# Tuning a minibinder against holo-[acyl-carrier-protein] synthase

The target is bacterial holo-[acyl-carrier-protein] synthase: MAELPVLPEFPAWIGTHLNSPASQLKVGMDLVQISRIQASLTKFGDRFTQRIFTEHELAYAVSSPVLRAERLAARFAAKEATMKALGLTDKGVAWRDMEVFRMPDGRCELRLHGVAAAHAQDCGVAQTALTLSHDGDYAAAIVAAVVSMPLAEKATASI

The starting minibinder is: HRFDEFVEALKSPRFLKVKGEESARRLIESQRKVFEENPEVASFEIEGDSVRLILSNGTEIDISVSLVKPSELAVRLFRKVLEFLLRR

A model of the two together, with the target as the first chain:
Amino acid sequence: MAELPVLPEFPAWIGTHLNSPASQLKVGMDLVQISRIQASLTKFGDRFTQRIFTEHELAYAVSSPVLRAERLAARFAAKEATMKALGLTDKGVAWRDMEVFRMPDGRCELRLHGVAAAHAQDCGVAQTALTLSHDGDYAAAIVAAVVSMPLAEKATASI
Amino acid sequence: HRFDEFVEALKSPRFLKVKGEESARRLIESQRKVFEENPEVASFEIEGDSVRLILSNGTEIDISVSLVKPSELAVRLFRKVLEFLLRR
Repeated sequence: MAELPVLPEFPAWIGTHLNSPASQLKVGMDLVQISRIQASLTKFGDRFTQRIFTEHELAYAVSSPVLRAERLAARFAAKEATMKALGLTDKGVAWRDMEVFRMPDGRCELRLHGVAAAHAQDCGVAQTALTLSHDGDYAAAIVAAVVSMPLAEKATASI
Repeated sequence: HRFDEFVEALKSPRFLKVKGEESARRLIESQRKVFEENPEVASFEIEGDSVRLILSNGTEIDISVSLVKPSELAVRLFRKVLEFLLRR
């Protein structure tokens, strides 16, 4: 029951960067208790959901009353994983700036907005990947970001 | 007001770092043998809620973990992430 059976696959491009010397990969991981998210829903209602989640995220979560808390927990974990991967915790990033966008085929992408997007650009983040899973009372998220222009490379012009 | 404090506490580096960092560190430390024994890992440094790996081919991987509480599920998830990242 407490075992995590299968991680969703990372996109193949992650493996490409693992084989490139001098690549920098930043990975963030988070696990969130689904019951903790349910408690927040019960206690705060729309104040919680509207502060944390985008309309797109909420629409997907609420389309299944049985899975609502689980879906929100996965999105919350994704935002936490994003903050860890990109170092955003004290940068003034809004929760809604880190959006889980569900594609028509069911895959999820990370979309950054506002301050989060600006910080990722400043850090040279070229690509991101997002993987979600859940098991029992936990939702998990893993965010990977490839940095293609480290600060050392930005100082290449010598005059 | 209490909700705003709750949200800020979740994001506060001090609050999240103290509780989450202890849990994340224990999880990462539980996998130290993986970092020490895997031939793809040239060096590693564990700091707070993170581990920085330098792979034998020069690739740098920074893994940061956020947890409320360690569990066997968290350990298994972290191991699967490491298996994916360190598998060739």

Every structure and outcome here comes from predicting the complex and scoring its interface, with nothing measured experimentally.

## Helix 3 and the paired strand

The first mutant, L77N/K80Q, replaces two residues in the binder's helix 3 that rest against target Leu7. Predicted affinity decreases sharply. Asn77 meets target Pro5 and Ile142, while Gln80 only grazes the target. A polar amide probably suits this greasy patch poorly, though either substitution could be responsible.

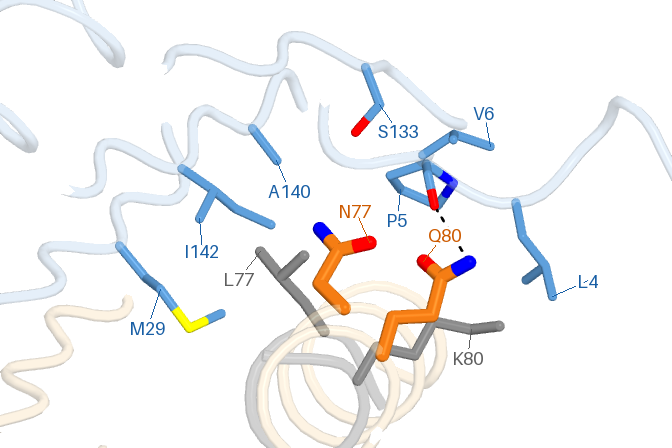
L77N/K80Q near target Pro5 and Ile142, with old side chains gray, new ones orange and target residues blue. Dashes in these pictures mark polar contacts in a single prediction; only those that persist from model to model count as bonds in the text.

D49N/I61L/V68I/L73G alters binder Asp49, salt-bridged to target Lys84; Ile61, against target Leu18 and Leu25; the peripheral Val68; and Leu73, against target Leu4, Leu31, Asp135 and Tyr138. Predicted binding is weaker. The salt bridge disappears and Gly73 offers almost no packing, which may outweigh Ile68's new contacts with target Leu31 and Tyr138.

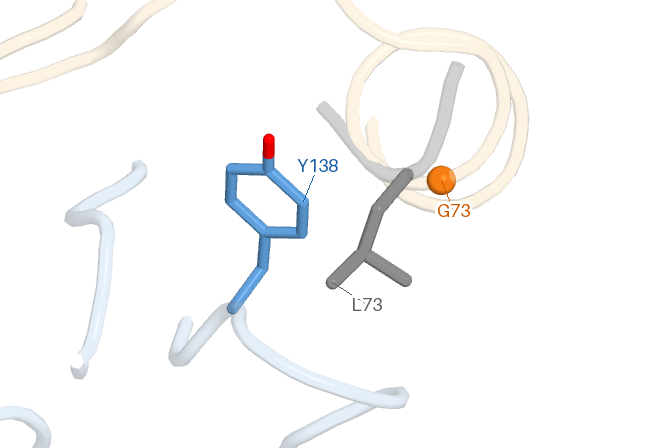
L73G beside target Tyr138, with the old binder overlaid on the new pose.

S66E changes a serine in binder strand 3, which pairs with a target strand; the serine also hydrogen-bonds to target Asp30. The substitution is predicted to be strongly deleterious. Glu66 keeps the backbone pairing and gains a salt bridge to target Lys84, but repulsion from nearby Asp30 probably costs more.

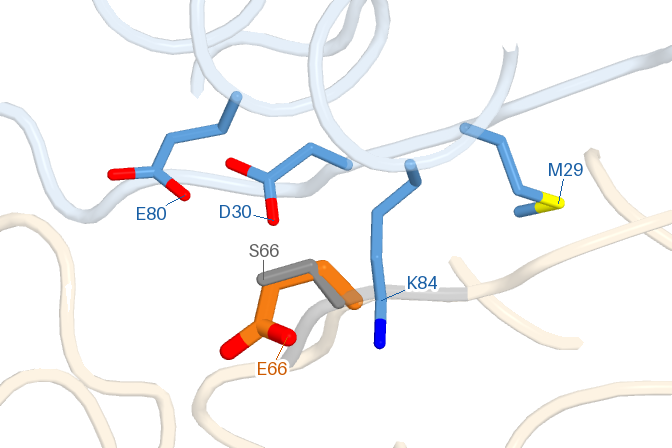
S66E near target Asp30 and Lys84.

D4E/T59I/I61L/F84Y alters binder Asp4, salt-bridged to target Arg51; Thr59 and Ile61, beside target Leu18; and Phe84, against target Phe10 and Ile14. Predicted affinity is essentially unchanged. The salt bridge and Thr59's hydrogen bonds vanish, perhaps offset by Tyr84, which keeps its packing and bonds to the target backbone at Pro11 and Gly15.

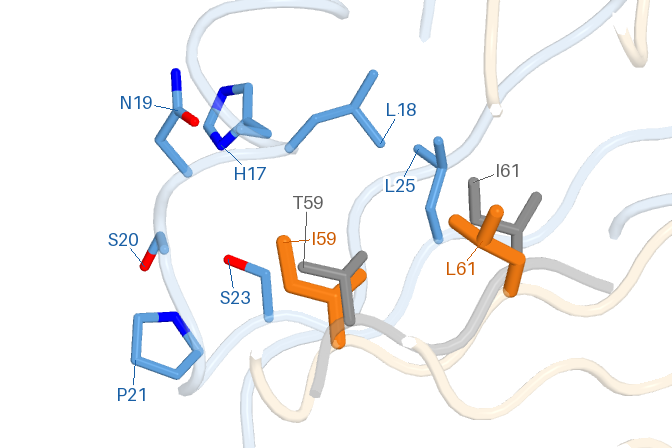
T59I/I61L near target Leu18, Ser20 and Leu25.

V81L enlarges a helix 3 valine that touches target Ile142. Predicted affinity increases, and this mutant becomes the parent sequence. Leu81 keeps that contact and also reaches target Phe10 and Val27, suggesting that its extra carbon fills spare room in a hydrophobic pocket.

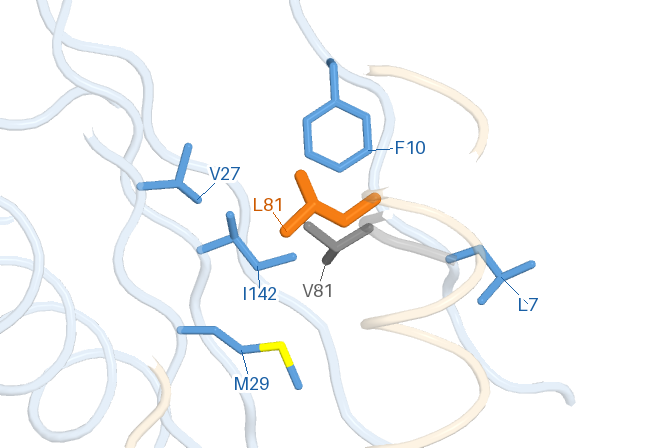
V81L among target Phe10, Val27 and Ile142.

## The N-terminal region and the central interface

R2F/K11Y/K69E/L73P replaces binder Arg2, near the like-charged target Lys43; Lys11, against target Trp95; the peripheral Lys69; and Leu73, against target Leu31, Asp135 and Tyr138. The mutant is superior by the score, and all four substitutions carry forward. Tyr11 meets target Phe76, and Pro73 retains the Asp135 and Tyr138 contacts. Aromatic packing and relief of charge repulsion may both help, but neither is tested alone.

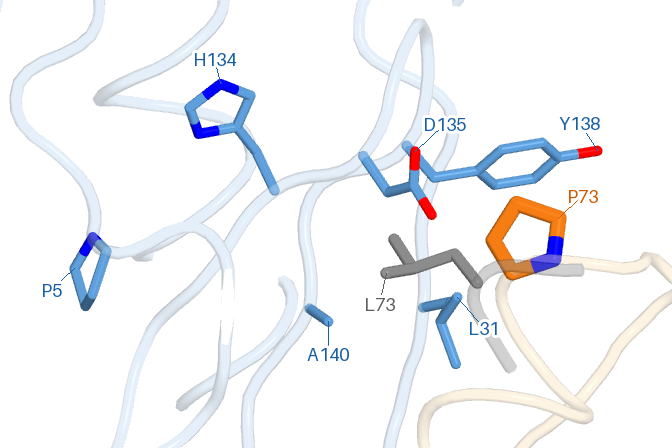
L73P near target Leu31, Asp135 and Tyr138.

F6L/Y11K/K80G/F84A removes the lightly engaged Lys80 and three binder rings: Phe6, against target Phe44, Arg47, Phe48 and Arg51; Tyr11, against target Phe76; and Phe84, against target Phe10 and Ile14. Predicted binding is much weaker. The binder adopts a different pose, and of these contacts only Leu6 against target Phe44 survives. Stripping two hydrophobic patches at once is the likely cause.

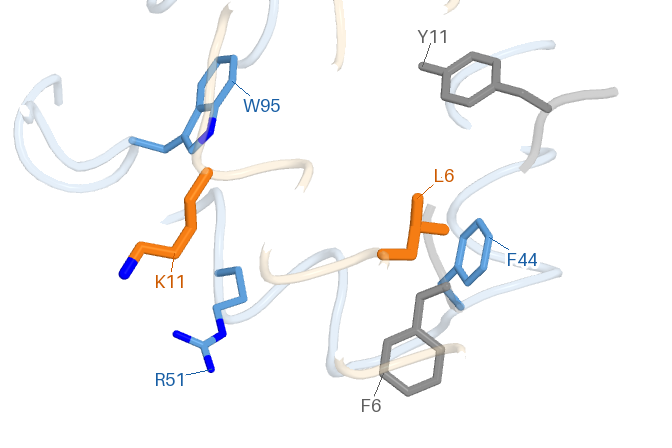
F6L/Y11K near target Phe44, Arg51 and Trp95, with the old binder overlaid on the new pose.

S64M lengthens a strand 3 serine that touches target Lys84 and pairs with target Val27 and Met29. The change is predicted to be neutral. Met64 keeps all these contacts, probably because strand pairing uses backbone atoms that both residues share.

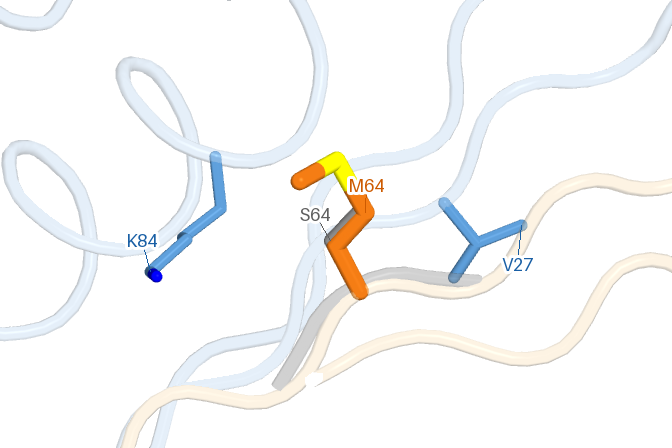
S64M beside target Val27 and Lys84.

Y11F/S66T removes the hydroxyl from binder Tyr11, against target Phe76, and adds a methyl to Ser66, bonded to target Asp30. The pair is expected to reduce affinity greatly. The pose shifts, Phe11 loses steady contact, and Thr66 pairs with target Leu31 instead of Met29. Branching may disturb the strand, though the missing hydroxyl could also matter.

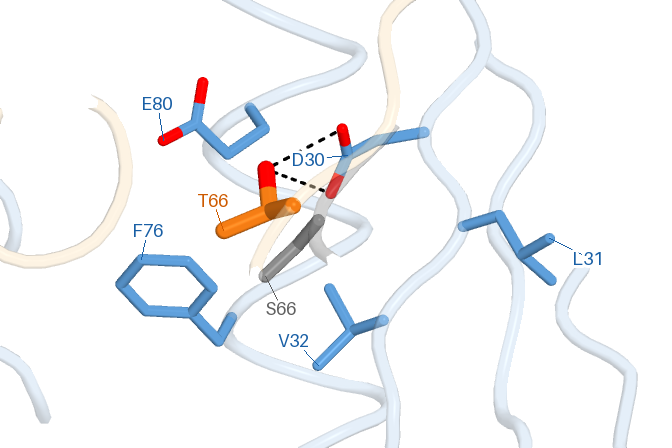
S66T near target Asp30, Leu31 and Val32, with the old binder overlaid on the new pose.

F3Y adds a hydroxyl to a binder loop residue lying against target Arg51. Predicted binding stays about the same. Tyr3 has no lasting contact, suggesting that the old one contributes little.

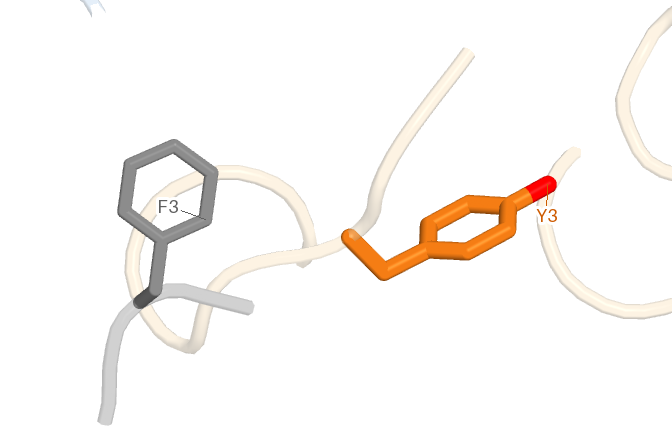
F3Y, with the old binder overlaid on the new pose and no target residue close enough to draw.

F6Y/I61L/F84L/L85V changes binder Phe6, on the patch around target Phe48; Ile61 and, more loosely, Leu85, beside target Leu18 and Leu25; and Phe84, against target Phe10 and Ile14. This mutant is far inferior by the score. The binder docks differently, with Tyr6 disengaged and Leu84 against target Pro8. Losing both aromatic contacts may explain the drop, but no single substitution can be blamed.

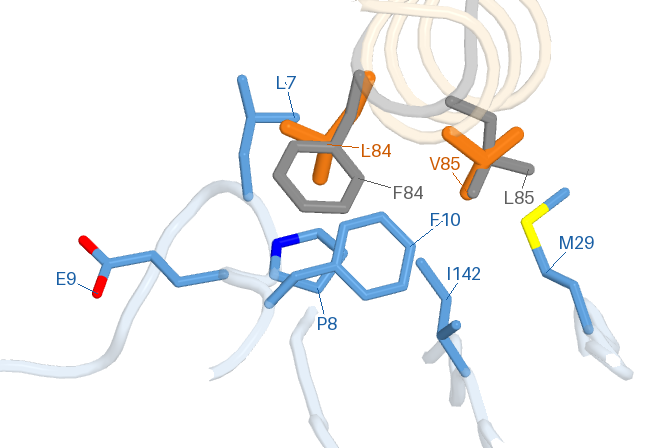
F84L/L85V near target Pro8, Phe10 and Ile142, with the old binder overlaid on the new pose.

L10R/S12W/G58M/F78L replaces binder Leu10, against target Arg36, Ile37, Phe48 and Phe76; the unengaged Ser12 and Gly58; and Phe78, against target Met29. Predicted affinity holds steady. Arg10 largely lets go, but Trp12 may compensate by reaching target Ile52, Phe76 and Trp95. Leu78 still meets Met29.

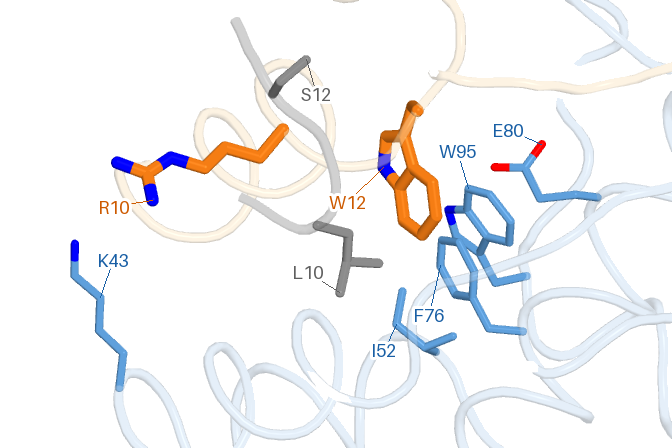
L10R/S12W near target Ile52, Phe76 and Trp95, with the old binder overlaid on the new pose.

## Along the face of helix 3

L85Y enlarges a binder leucine that only brushes target Leu18 and Leu25. Predicted affinity decreases steeply. The pose shifts, with Tyr85 against target Phe10, Val27, Met29 and Ile142. Binder Leu77 and Leu81 already cover that surface in the parent sequence, so the ring may displace a better arrangement.

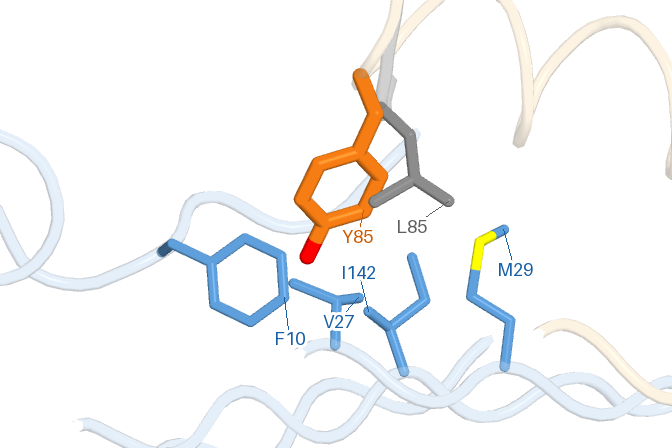
L85Y among target Phe10, Val27, Met29 and Ile142, with the old binder overlaid on the new pose.

F78V shrinks the binder side chain resting on target Met29. The result is much weaker predicted binding. Val78 still touches Met29, and the contacts do not readily explain the loss. Since leucine is tolerated here alongside other substitutions, valine's shorter reach or poorer helix propensity may matter.

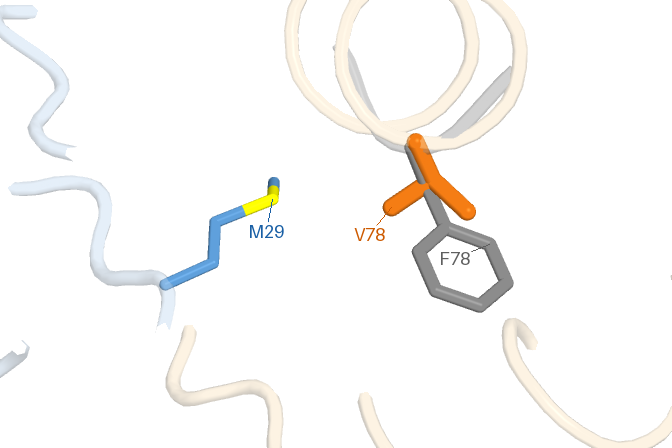
F78V beside target Met29.

S64W/P73R/L77Y/K80F adds bulk at binder Ser64, beside target Lys84; Pro73, against target Asp135 and Tyr138; Leu77, against target Pro8, Met29, Leu31 and Ile142; and the lightly engaged Lys80. The combination is predicted to be deleterious. Arg73 gains a salt bridge to target Asp135 and Tyr77 hydrogen-bonds to target Val6 and Ser133, but binder Ser71 and Ala74 lose their packing. Larger side chains may be propping the helix away.

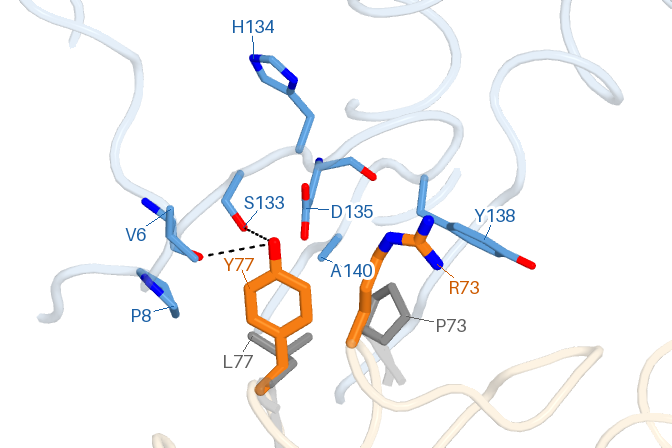
P73R/L77Y near target Val6, Ser133 and Asp135.

## The loop leading into strand 3

E40R/T59A changes binder Glu40, a loop residue without steady contact, and Thr59, hydrogen-bonded to the target backbone at Leu18 and Ser20. The pair is expected to enhance affinity and joins the parent sequence. Both new residues merely skim the target, but binder Asn57 gains a hydrogen bond to the backbone of target Asn19. The loop may settle more comfortably, though either substitution could account for it.

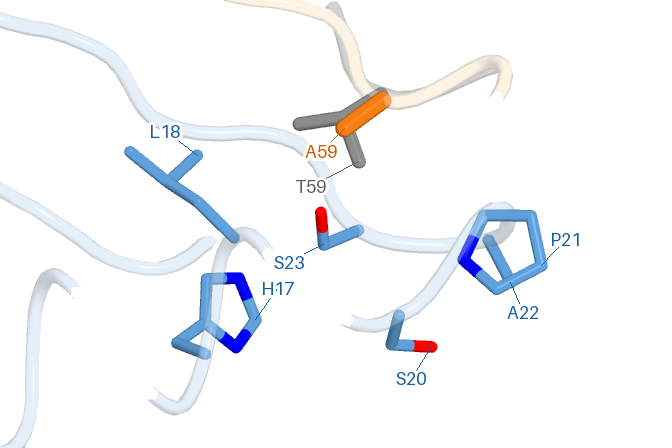
T59A near target Leu18, Ser20 and Pro21.

N57D puts a charge on that asparagine, which bonds to the target backbone at Leu18 and Asn19. Predicted affinity decreases. Asp57 loses both bonds, probably because a carboxylate, unlike an amide, cannot donate hydrogen bonds to backbone carbonyls.

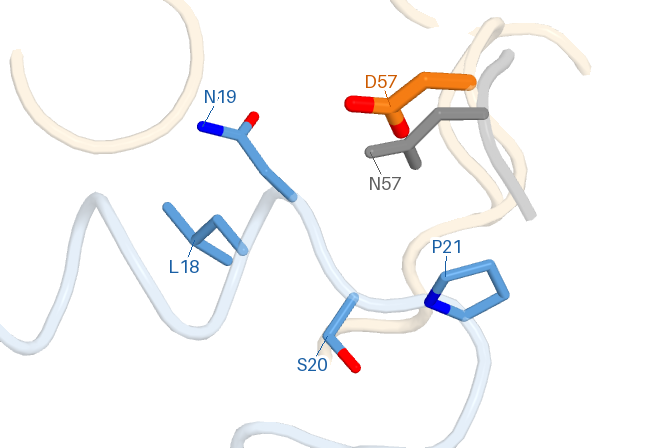
N57D beside target Leu18 and Asn19.

## The whole interface

The best design carries R2F/K11Y/E40R/T59A/K69E/L73P/V81L, and its predicted binding is much stronger than the starting design's, with a confidently modelled interface.

Its sequence is: HFFDEFVEALYSPRFLKVKGEESARRLIESQRKVFEENPRVASFEIEGDSVRLILSNGAEIDISVSLVEPSEPAVRLFRKLLEFLLRR

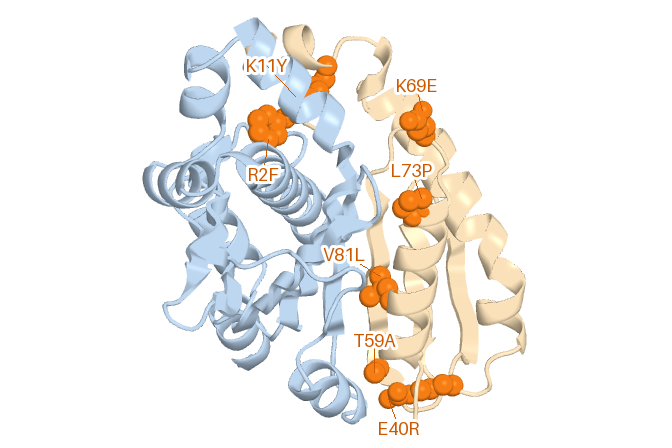
The final complex, with the target pale blue, the binder pale orange and side chains that differ from the start as orange spheres.

The predictions favor a binder whose residues 60, 62, 64 and 66 pair backbone to backbone with target Ser23 through Met29. Position 64 tolerates methionine, while position 66 does best as a small, uncharged serine beside target Asp30. Nearby, binder Asn57 supplies a hydrogen-bond donor, and Asp49 and Asp62 complement target Lys84 and Lys26.

They also favor closely fitted hydrophobic side chains on helix 3: Leu77 and Phe78 over target Met29, Leu81 among target Phe10, Val27 and Ile142, and an aromatic ring at 84. In helix 1, binder Phe6 and Tyr11 cover the patch around target Phe48 and Phe76, although the evidence for positions 6, 11, 77 and 84 comes only from combined substitutions.

The changes to avoid, by these predictions, are negative charge at binder position 57 or 66, valine at 78, tyrosine at 85, and removing several interface rings together. An added salt bridge or a larger side chain is no guarantee of stronger predicted binding when it disturbs the fit around it.